Engineer: The target is a plant protein of the Bet v I/major latex protein family. Where does our minibinder sit on it?

Target: MGVITFDMEITCSIPPAKMFKAFVLDADNLIPKILPQAINHLKCVKHRVDVIDKENFRYHYSIIEGDALMGILESISYEIKIEATADGGSICKNTSKYHTKGDGHITEEHIKSGKEKASGMFKAVEAYLLANPHAY

Starting binder: NYSHMNAADLANALFFVSSIKKDDKKENLEEELGFAKEALAMVIKYGKGGSPESLEKGAKVLQDEIKSIEERLAAQ

The two are predicted to dock like this:
């Protein structure tokens, strides 16, 4: 039983308010439109939204039940904050906490691999917003 | 009472599951490959004509991921 914490930052050229609207508030419309294969095999998971702070661009949620826990995790929590950079873009700060069951085992290498795939989605959203500056 | 995750959060959860399983089942690898190719196509399509360095790096990461998945499929 334990907690593995992983911190990651991703920068982009999109201002924080637009990135937060696209990626947090309107993802249910945007992701199926531009990346339908990312959600092609939807699974039932139970999640709990802990914080939506539109003023400070903070989004915290947890996965508390379902196949994403793979029988080896009790929960996963995510804390996301989008901040402005000096050049008008954003830095997205993500803290992930993996609460392992008893003898459950995951490694930072496994976590990094999943985060690299997630960064591809983030970059696809950035590219879309650059091409569609009137969106959001 | 289940709540549905938003689409981006659900996709992120699926990426995590994929990275942990490493089970090389054909159907799982084909799903991973489909997404990676779709994401790369989006980055290339919309990143043209003013690509920040971050998009070029993102494209490279996706290309490496696709190569890795294709090698794992060929090893089936």
């Amino acid at each position: 039983m334990g907690v593995i914490t992983f911190d990651m930052e991703i920068t982009c050229s999109i201002p924080p308010a637009k990135m937060f609207k696209a990626f947090v508030l309107d993802a249910d419309n945007l992701i199926p439109k531009i990346l339908p294969q990312a959600i092609n095999h939807l699974k039932c998971v139970k999640h709990r939204v802990d914080v939506i702070d539109k003023e400070n661009f903070r989004y915290h949620y947890s996965i508390i039940e379902g196949d994403a826990l793979m029988g080896i995790l009790e929960s996963i929590s995510y804390e996301i904050k989008i901040e402005a950079t000096a050049d008008g873009g954003s830095i997205c700060k993500n803290t992930s906490k993996y609460h392992t069951k008893g003898d459950g085992h995951i490694t930072e290498e496994h976590i990094k691999s999943g985060k690299e795939k997630a960064s591809g989605m983030f970059k696809a959203v950035e590219a879309y917003l650059l091409a569609n500056p009137h969106a959001y | 009472n289940y709540s549905h995750m938003n689409a981006a959060d659900l996709a992120n959860a699926l990426f995590f599951v994929s990275s942990i399983k490493k089970d090389d089942k054909k159907e799982n690898l084909e799903e991973e490959l489909g997404f990676a190719k779709e994401a790369l196509a989006m980055v290339i399509k919309y990143g043209k004509g003013g690509s920040p360095e971050s998009l070029e790096k993102g494209a490279k990461v996706l290309q490496d991921e696709i190569k890795s998945i294709e090698e794992r499929l060929a090893a089936q």

Analyst: Its first helix lies among the target's helices, strands and loops, while its second and third rest mainly against target helices. All structures and outcomes here are computed predictions about the interface, not measurements. Each mutant is compared with the current lead, initially the starting binder.

Engineer: Would mutating the binder's phenylalanine 15 to valine and lysine 21 to arginine hurt binding?

Analyst: Yes, it's predicted to hurt. Phe15 lies against target Lys117, Ala118 and Met121, and Lys21 against target Met70. The mutant cannot be placed reliably. Valine may be too small to replace the ring, but neither mutation is isolated.

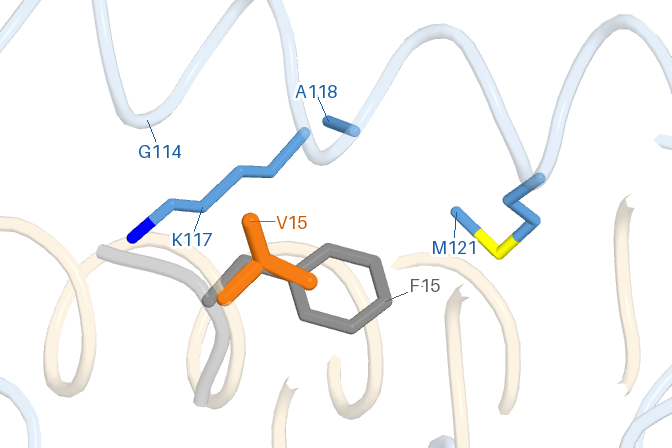
Phenylalanine 15 (gray) to valine (orange), with target Lys117, Ala118 and Met121 in blue. Dashes in these pictures mark polar contacts in a single prediction; the description keeps to bonds found in a majority of the models.

Engineer: True or false: alanine 7 to glutamate changes binding very little.

Analyst: False; predicted binding deteriorates. Ala7 nestles against target Ile31, Pro32 and Ile39, its backbone hydrogen-bonded to Asp28. The mutant's position is uncertain, but a long acid plausibly clashes there.

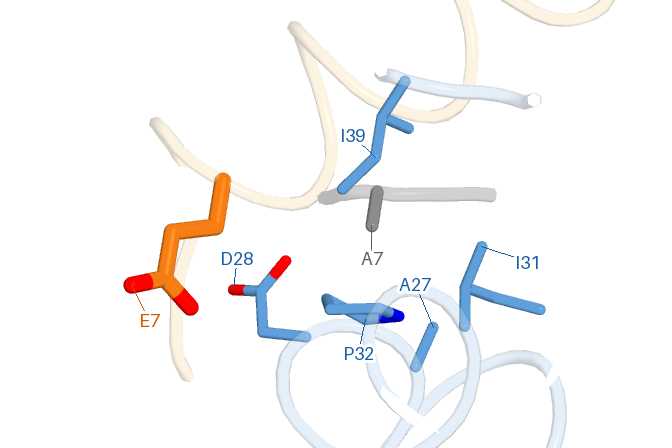
Alanine 7 to glutamate, overlaid on the earlier pose, near target Asp28 and Ile31.

Engineer: Rate tyrosine 2 to glutamine plus asparagine 6 to serine as positive, negative or null for affinity.

Analyst: Negative, the prediction says. Tyr2 contacts target Cys44 and Lys46, while Asn6 hydrogen-bonds to target Tyr59 and the Val24 backbone. Serine may not reach as far, though no dependable arrangement emerges to check.

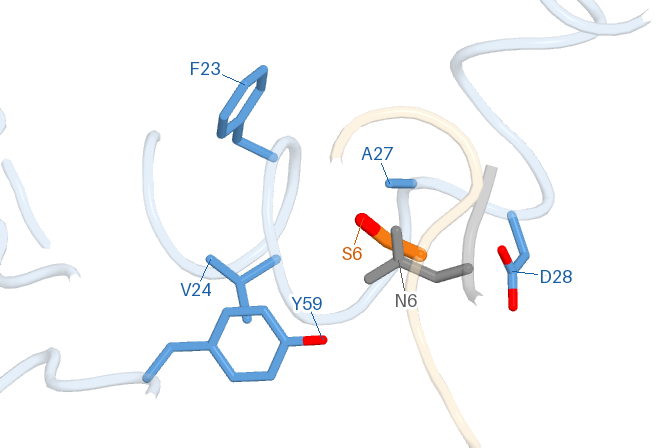
Asparagine 6 to serine, near target Val24 and Tyr59.

Engineer: Would you expect tyrosine 2 to glutamate with aspartate 9 to threonine to help?

Analyst: No, I'd expect them to hinder engagement. Asp9 hydrogen-bonds to target Tyr59 and Tyr61, whose hydroxyls suit a carboxylate. Threonine may match them poorly, but the new contacts are uncertain and position 2 could contribute.

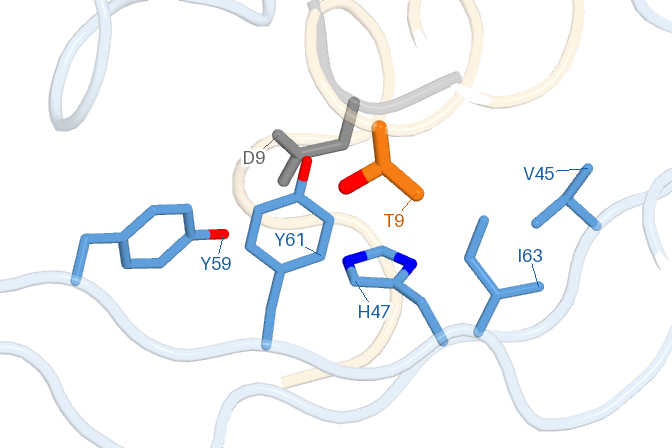
Aspartate 9 to threonine, near target Tyr59 and Tyr61.

Engineer: Would lysine 22 to proline with leucine 29 to isoleucine hurt?

Analyst: No, likely no real effect on predicted binding. Loop residue Lys22 only grazes target His110, and neither proline there nor either side chain at 29 holds a lasting contact. The starting binder stays.

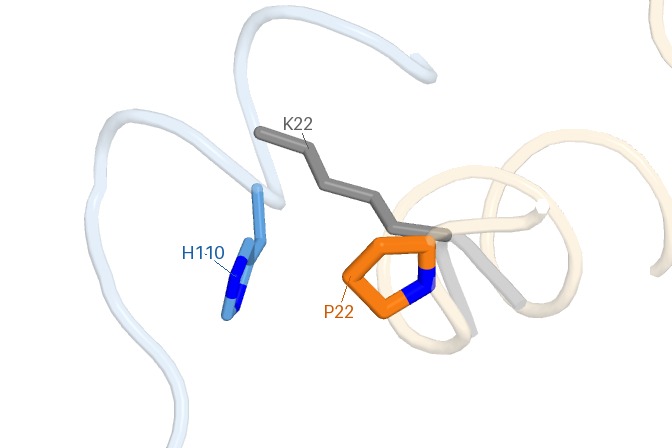
Lysine 22 to proline, near target His110.

Engineer: True or false: methionine 5 to phenylalanine plus valine 17 to phenylalanine makes little difference.

Analyst: False; modelled binding worsens. Met5 rests on target strand residues Val45, His47, Tyr61 and Ile63, and Val17 meets target Ala68 and Met70. Rigid rings may crowd either spot, though the mutant's placement is unresolved.

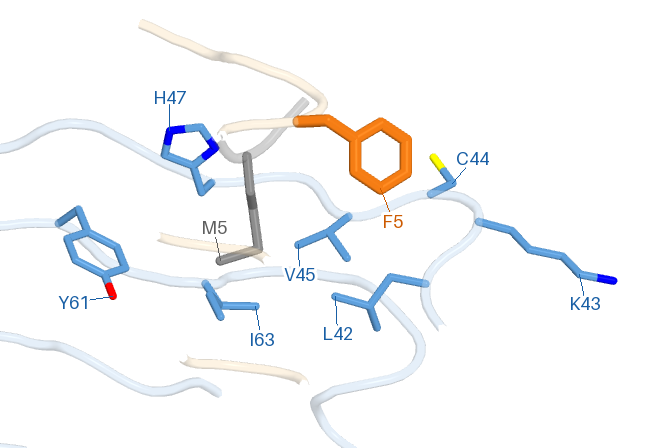
Methionine 5 to phenylalanine, near target Val45, His47, Tyr61 and Ile63.

Engineer: How would you rate glycine 34 to serine for affinity?

Analyst: Most likely null, as computed. Both residues just skim target Gln37. Binder Leu14 gains contact with target His41 and Leu42 without evident benefit, so glycine stays.

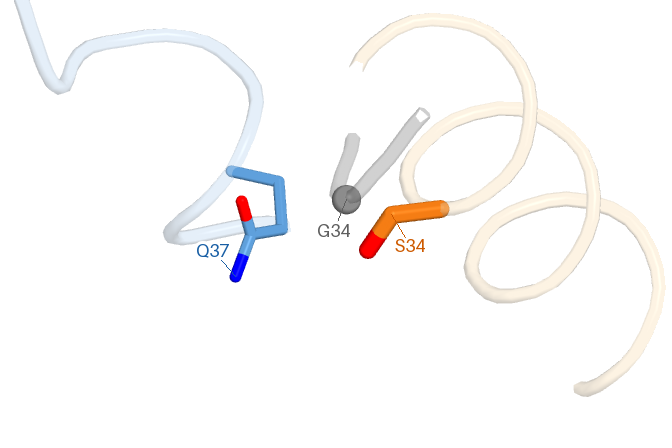
Glycine 34 to serine, near target Gln37.

Engineer: Should asparagine 12 to threonine help the binder engage?

Analyst: No, it's predicted to hinder engagement. Asn12 only brushes target Tyr61, Tyr78, Ala118 and Met121, and the mutant has no reliable placement. Such light contacts don't explain the loss.

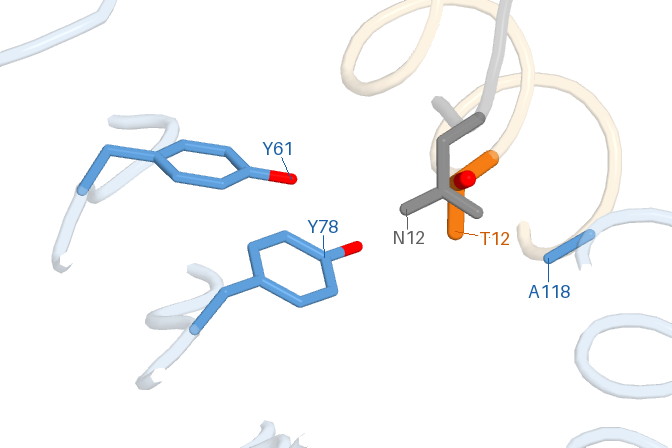
Asparagine 12 to threonine, near target Tyr61, Tyr78 and Ala118.

Engineer: Would methionine 42 to glutamine hurt how the binder sticks?

Analyst: No, it's actually predicted to help greatly. Met42, in helix 2, touches target Ile34 and Ala124. Glutamine gives up Ala124 but stays against Ile34 and hydrogen-bonds to its backbone, probably satisfying a polar group that methionine cannot. Binder Phe15 also gains target Gly114. This mutant becomes the current lead.

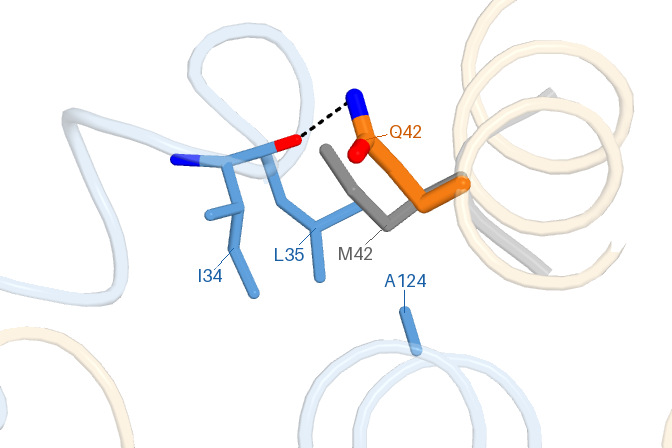
Methionine 42 to glutamine, near target Ile34 and Ala124.

Engineer: True or false: compared with the current lead, tyrosine 2 to aspartate plus glutamate 32 to aspartate changes little.

Analyst: False; predicted binding deteriorates sharply. Position 2 has no persistent contact in either design, and both acids at 32 form a salt bridge with target Lys117. The contacts leave this drop unexplained.

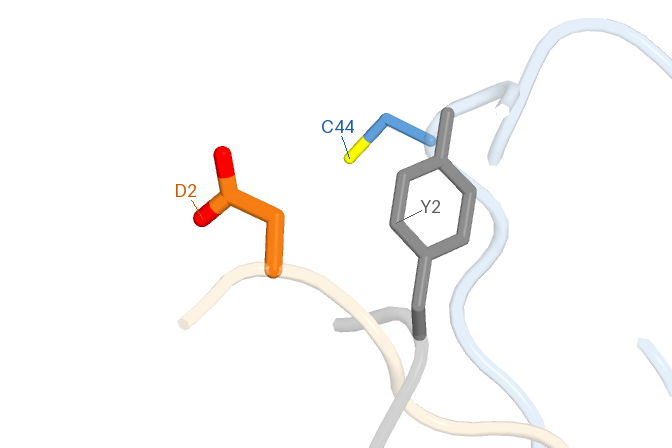
Tyrosine 2 to aspartate, with the old binder overlaid on the new pose, near target Cys44.

Engineer: Rate alanine 7 to isoleucine with serine 19 to glutamine.

Analyst: Strongly negative for predicted affinity. Ala7 sits against target Ile31 and Pro32, and Ser19 hydrogen-bonds to the target's His110 backbone. Either larger replacement might not fit, and no trustworthy pose emerges.

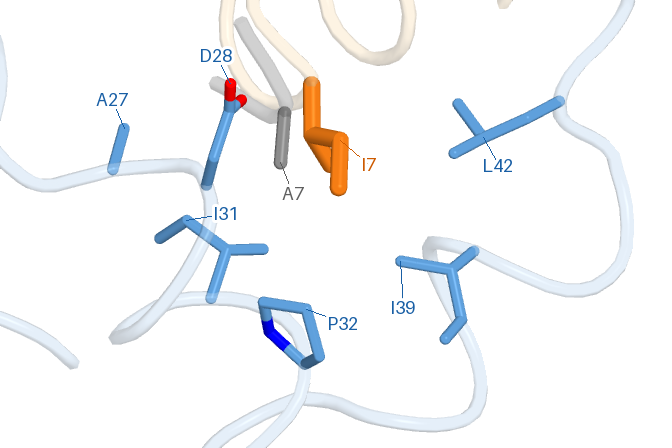
Alanine 7 to isoleucine, near target Asp28, Ile31 and Pro32.

Engineer: Would you expect alanine 7 to glycine with alanine 39 to threonine to help?

Analyst: No, I'd expect weaker engagement. Thr39 sits more snugly than alanine against target Leu35 and Gly120, but Gly7 loses target Pro32 and the hydrogen bond to Asp28. Alanine's methyl and helix preference may matter at 7, although threonine could share the blame.

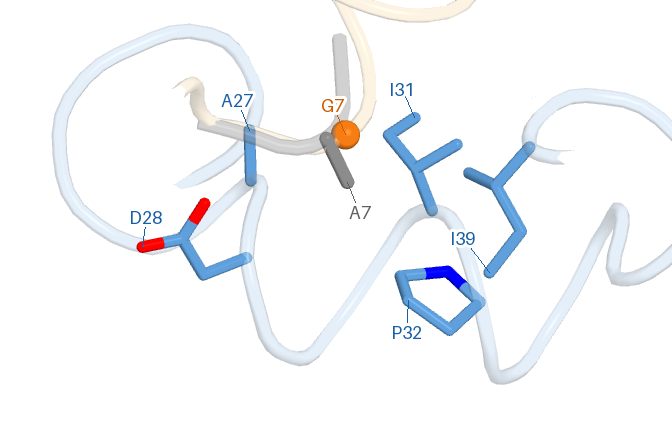
Alanine 7 to glycine, near target Asp28, Ile31 and Pro32.

Engineer: Would phenylalanine 15 to histidine with glycine 34 to serine hurt?

Analyst: Yes, according to the prediction. His15 keeps target Gly114, Lys117 and Ala118 but loses Met121, while Ser34 hydrogen-bonds to target Gln37. Since serine alone is neutral in the starting binder, the smaller, more polar ring is the likelier cause.

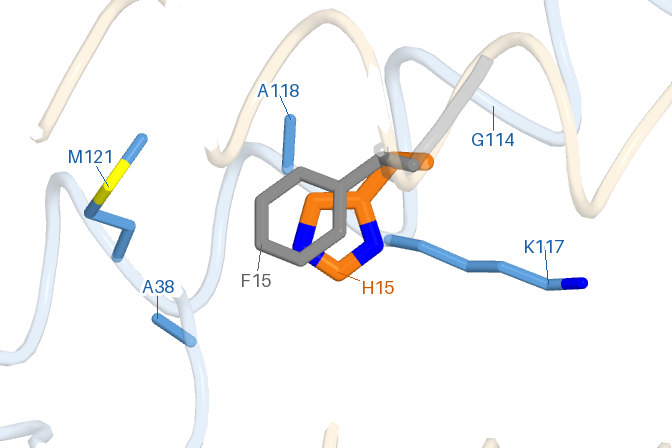
Phenylalanine 15 to histidine, near target Lys117, Ala118 and Met121.

Engineer: True or false: asparagine 1 to serine plus glutamate 32 to aspartate hardly alters binding.

Analyst: False; predicted binding improves, and both join the current lead. Neither residue at 1 engages the target, and Asp32 keeps the salt bridge to target Lys117. Binder Ala7 regains target Ile39, but the contacts offer little explanation. The result suggests that aspartate at 2 drives the earlier drop.

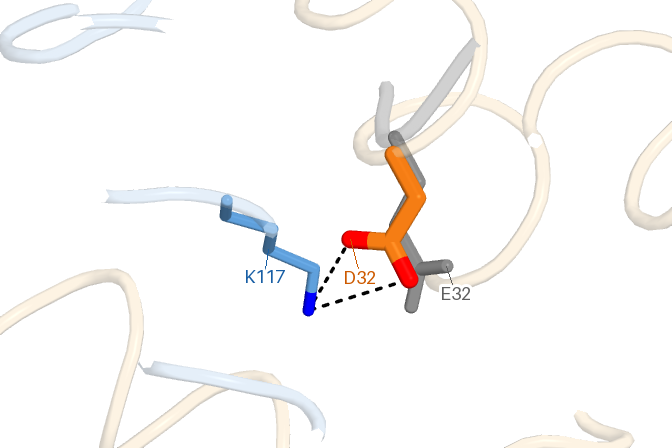
Glutamate 32 to aspartate, near target Lys117.

Engineer: Is leucine 10 to arginine positive, negative or null?

Analyst: Null, most likely, for computed affinity. Leucine makes only glancing contacts, whereas Arg10 hydrogen-bonds with target Asn40 and Leu42. Binder Ala7 loses target Pro32 and Ile39, perhaps cancelling the gain. Leucine stays.

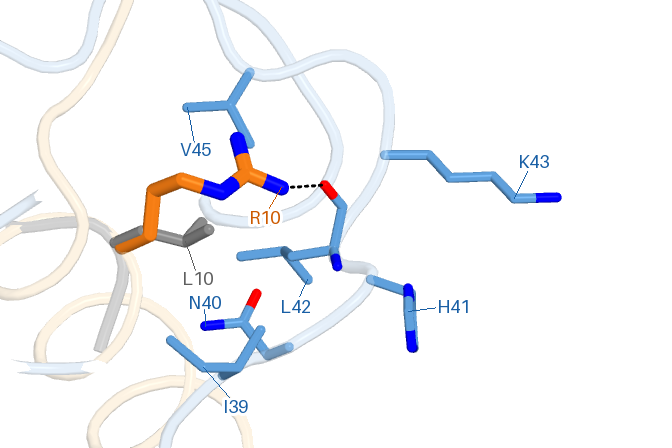
Leucine 10 to arginine, near target Asn40 and Leu42.

Engineer: Would leucine 10 to arginine help alongside aspartate 32 to glutamate?

Analyst: No, the pair is expected to hinder binding. Arg10 again bonds with target Asn40 and Leu42, while Glu32 keeps its salt bridge but no longer lies against target Lys117. With arginine alone neutral, this points to a preference for the shorter acid.

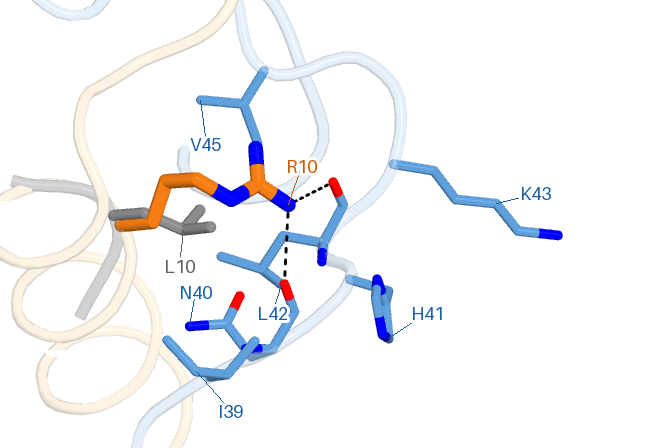
Leucine 10 to arginine, near target Ile39, Asn40 and Leu42.

Engineer: Would valine 43 to tryptophan with glycine 49 to tyrosine hurt?

Analyst: Yes, it's predicted to hurt badly, leaving the binder's position uncertain. Val43 fits against target Lys123 and Ala124, where tryptophan may be too bulky. Gly49 has no stable target contact, but its loop may need glycine's flexibility.

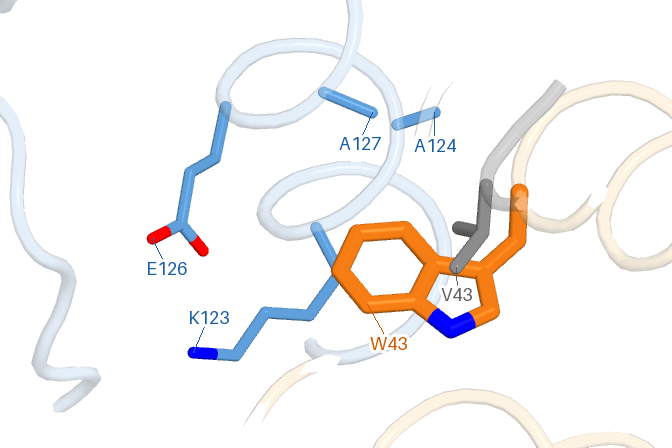
Valine 43 to tryptophan, near target Lys123 and Ala124.

Engineer: True or false: isoleucine 20 to valine plus glycine 50 to serine changes binding very little.

Analyst: False; modelled binding improves, and both enter the current lead. Val20 keeps isoleucine's contacts with target Met70, Ile106 and His110, while position 50 remains without a steady partner. Binder Phe16 gains target Met70, perhaps because valine leaves more room, but neither mutation can take sole credit.

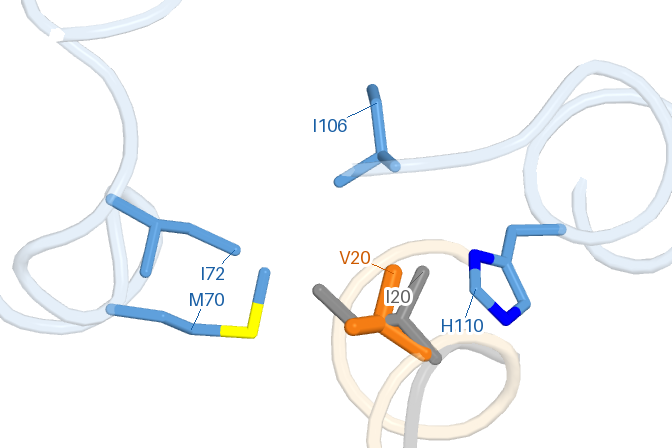
Isoleucine 20 to valine, near target Met70, Ile106 and His110.

Engineer: Rate leucine 10 to tyrosine with glutamate 38 to aspartate.

Analyst: Strongly negative, by prediction. Tyr10 gains close contact with target Ile39, Asn40 and Leu42. However, Glu38 lies along target Leu35, Pro36 and Gln37 and hydrogen-bonds to the Gln37 backbone, whereas Asp38 scarcely reaches that stretch. The lost reach may outweigh tyrosine's gains, or tyrosine may itself be harmful.

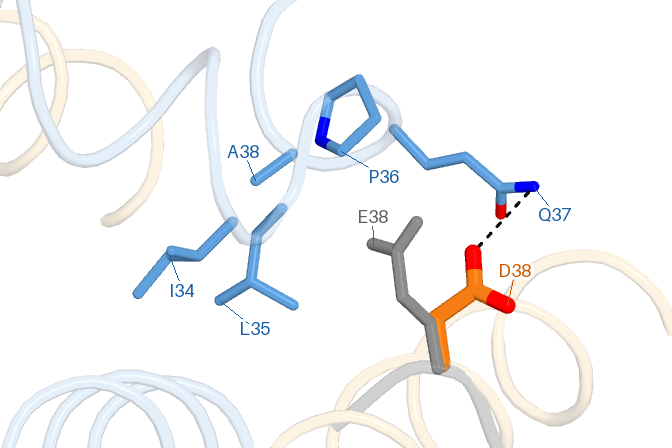
Glutamate 38 to aspartate, near target Leu35, Pro36 and Gln37.

Engineer: Which design comes out best overall?

Analyst: The one combining asparagine 1 to serine, isoleucine 20 to valine, glutamate 32 to aspartate, methionine 42 to glutamine and glycine 50 to serine. Its predicted binding is far better than the starting binder's, and its interface is confidently modelled.

Final binder: SYSHMNAADLANALFFVSSVKKDDKKENLEEDLGFAKEALAQVIKYGKGSSPESLEKGAKVLQDEIKSIEERLAAQ

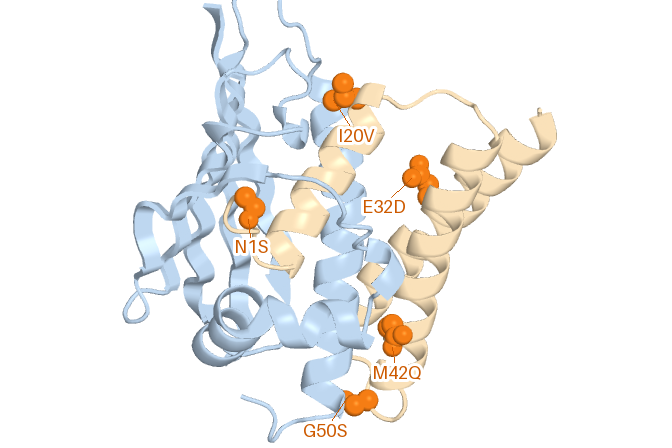
The final complex, with the target pale blue, the binder pale orange and side chains that differ from the start as orange spheres.

Engineer: So what does this target want from a binder?

Analyst: The predictions favor a largely hydrophobic first helix, with Phe15 against target Met121, Phe16, Val17 and Val20 around target Met70, and a small alanine at 7. Binder Met5, Phe35, Val43, Tyr46 and Leu55 extend that nonpolar surface.

They also favor polar side chains of suitable length: Asp9 for target Tyr59 and Tyr61, the short Asp32 for target Lys117, and the longer Glu38 and Gln42 for the target backbone at Gln37 and Ile34. Glutamine at 42 is the clearest single gain.

They disfavor glutamate at 7 and threonine at 12. Paired mutations also caution, less conclusively, against resizing 7, shrinking 15 or 38, putting an acid at 2, and adding bulky rings at 5, 17 or 43. Extra hydrogen bonds alone, as with Arg10, need not improve predicted binding.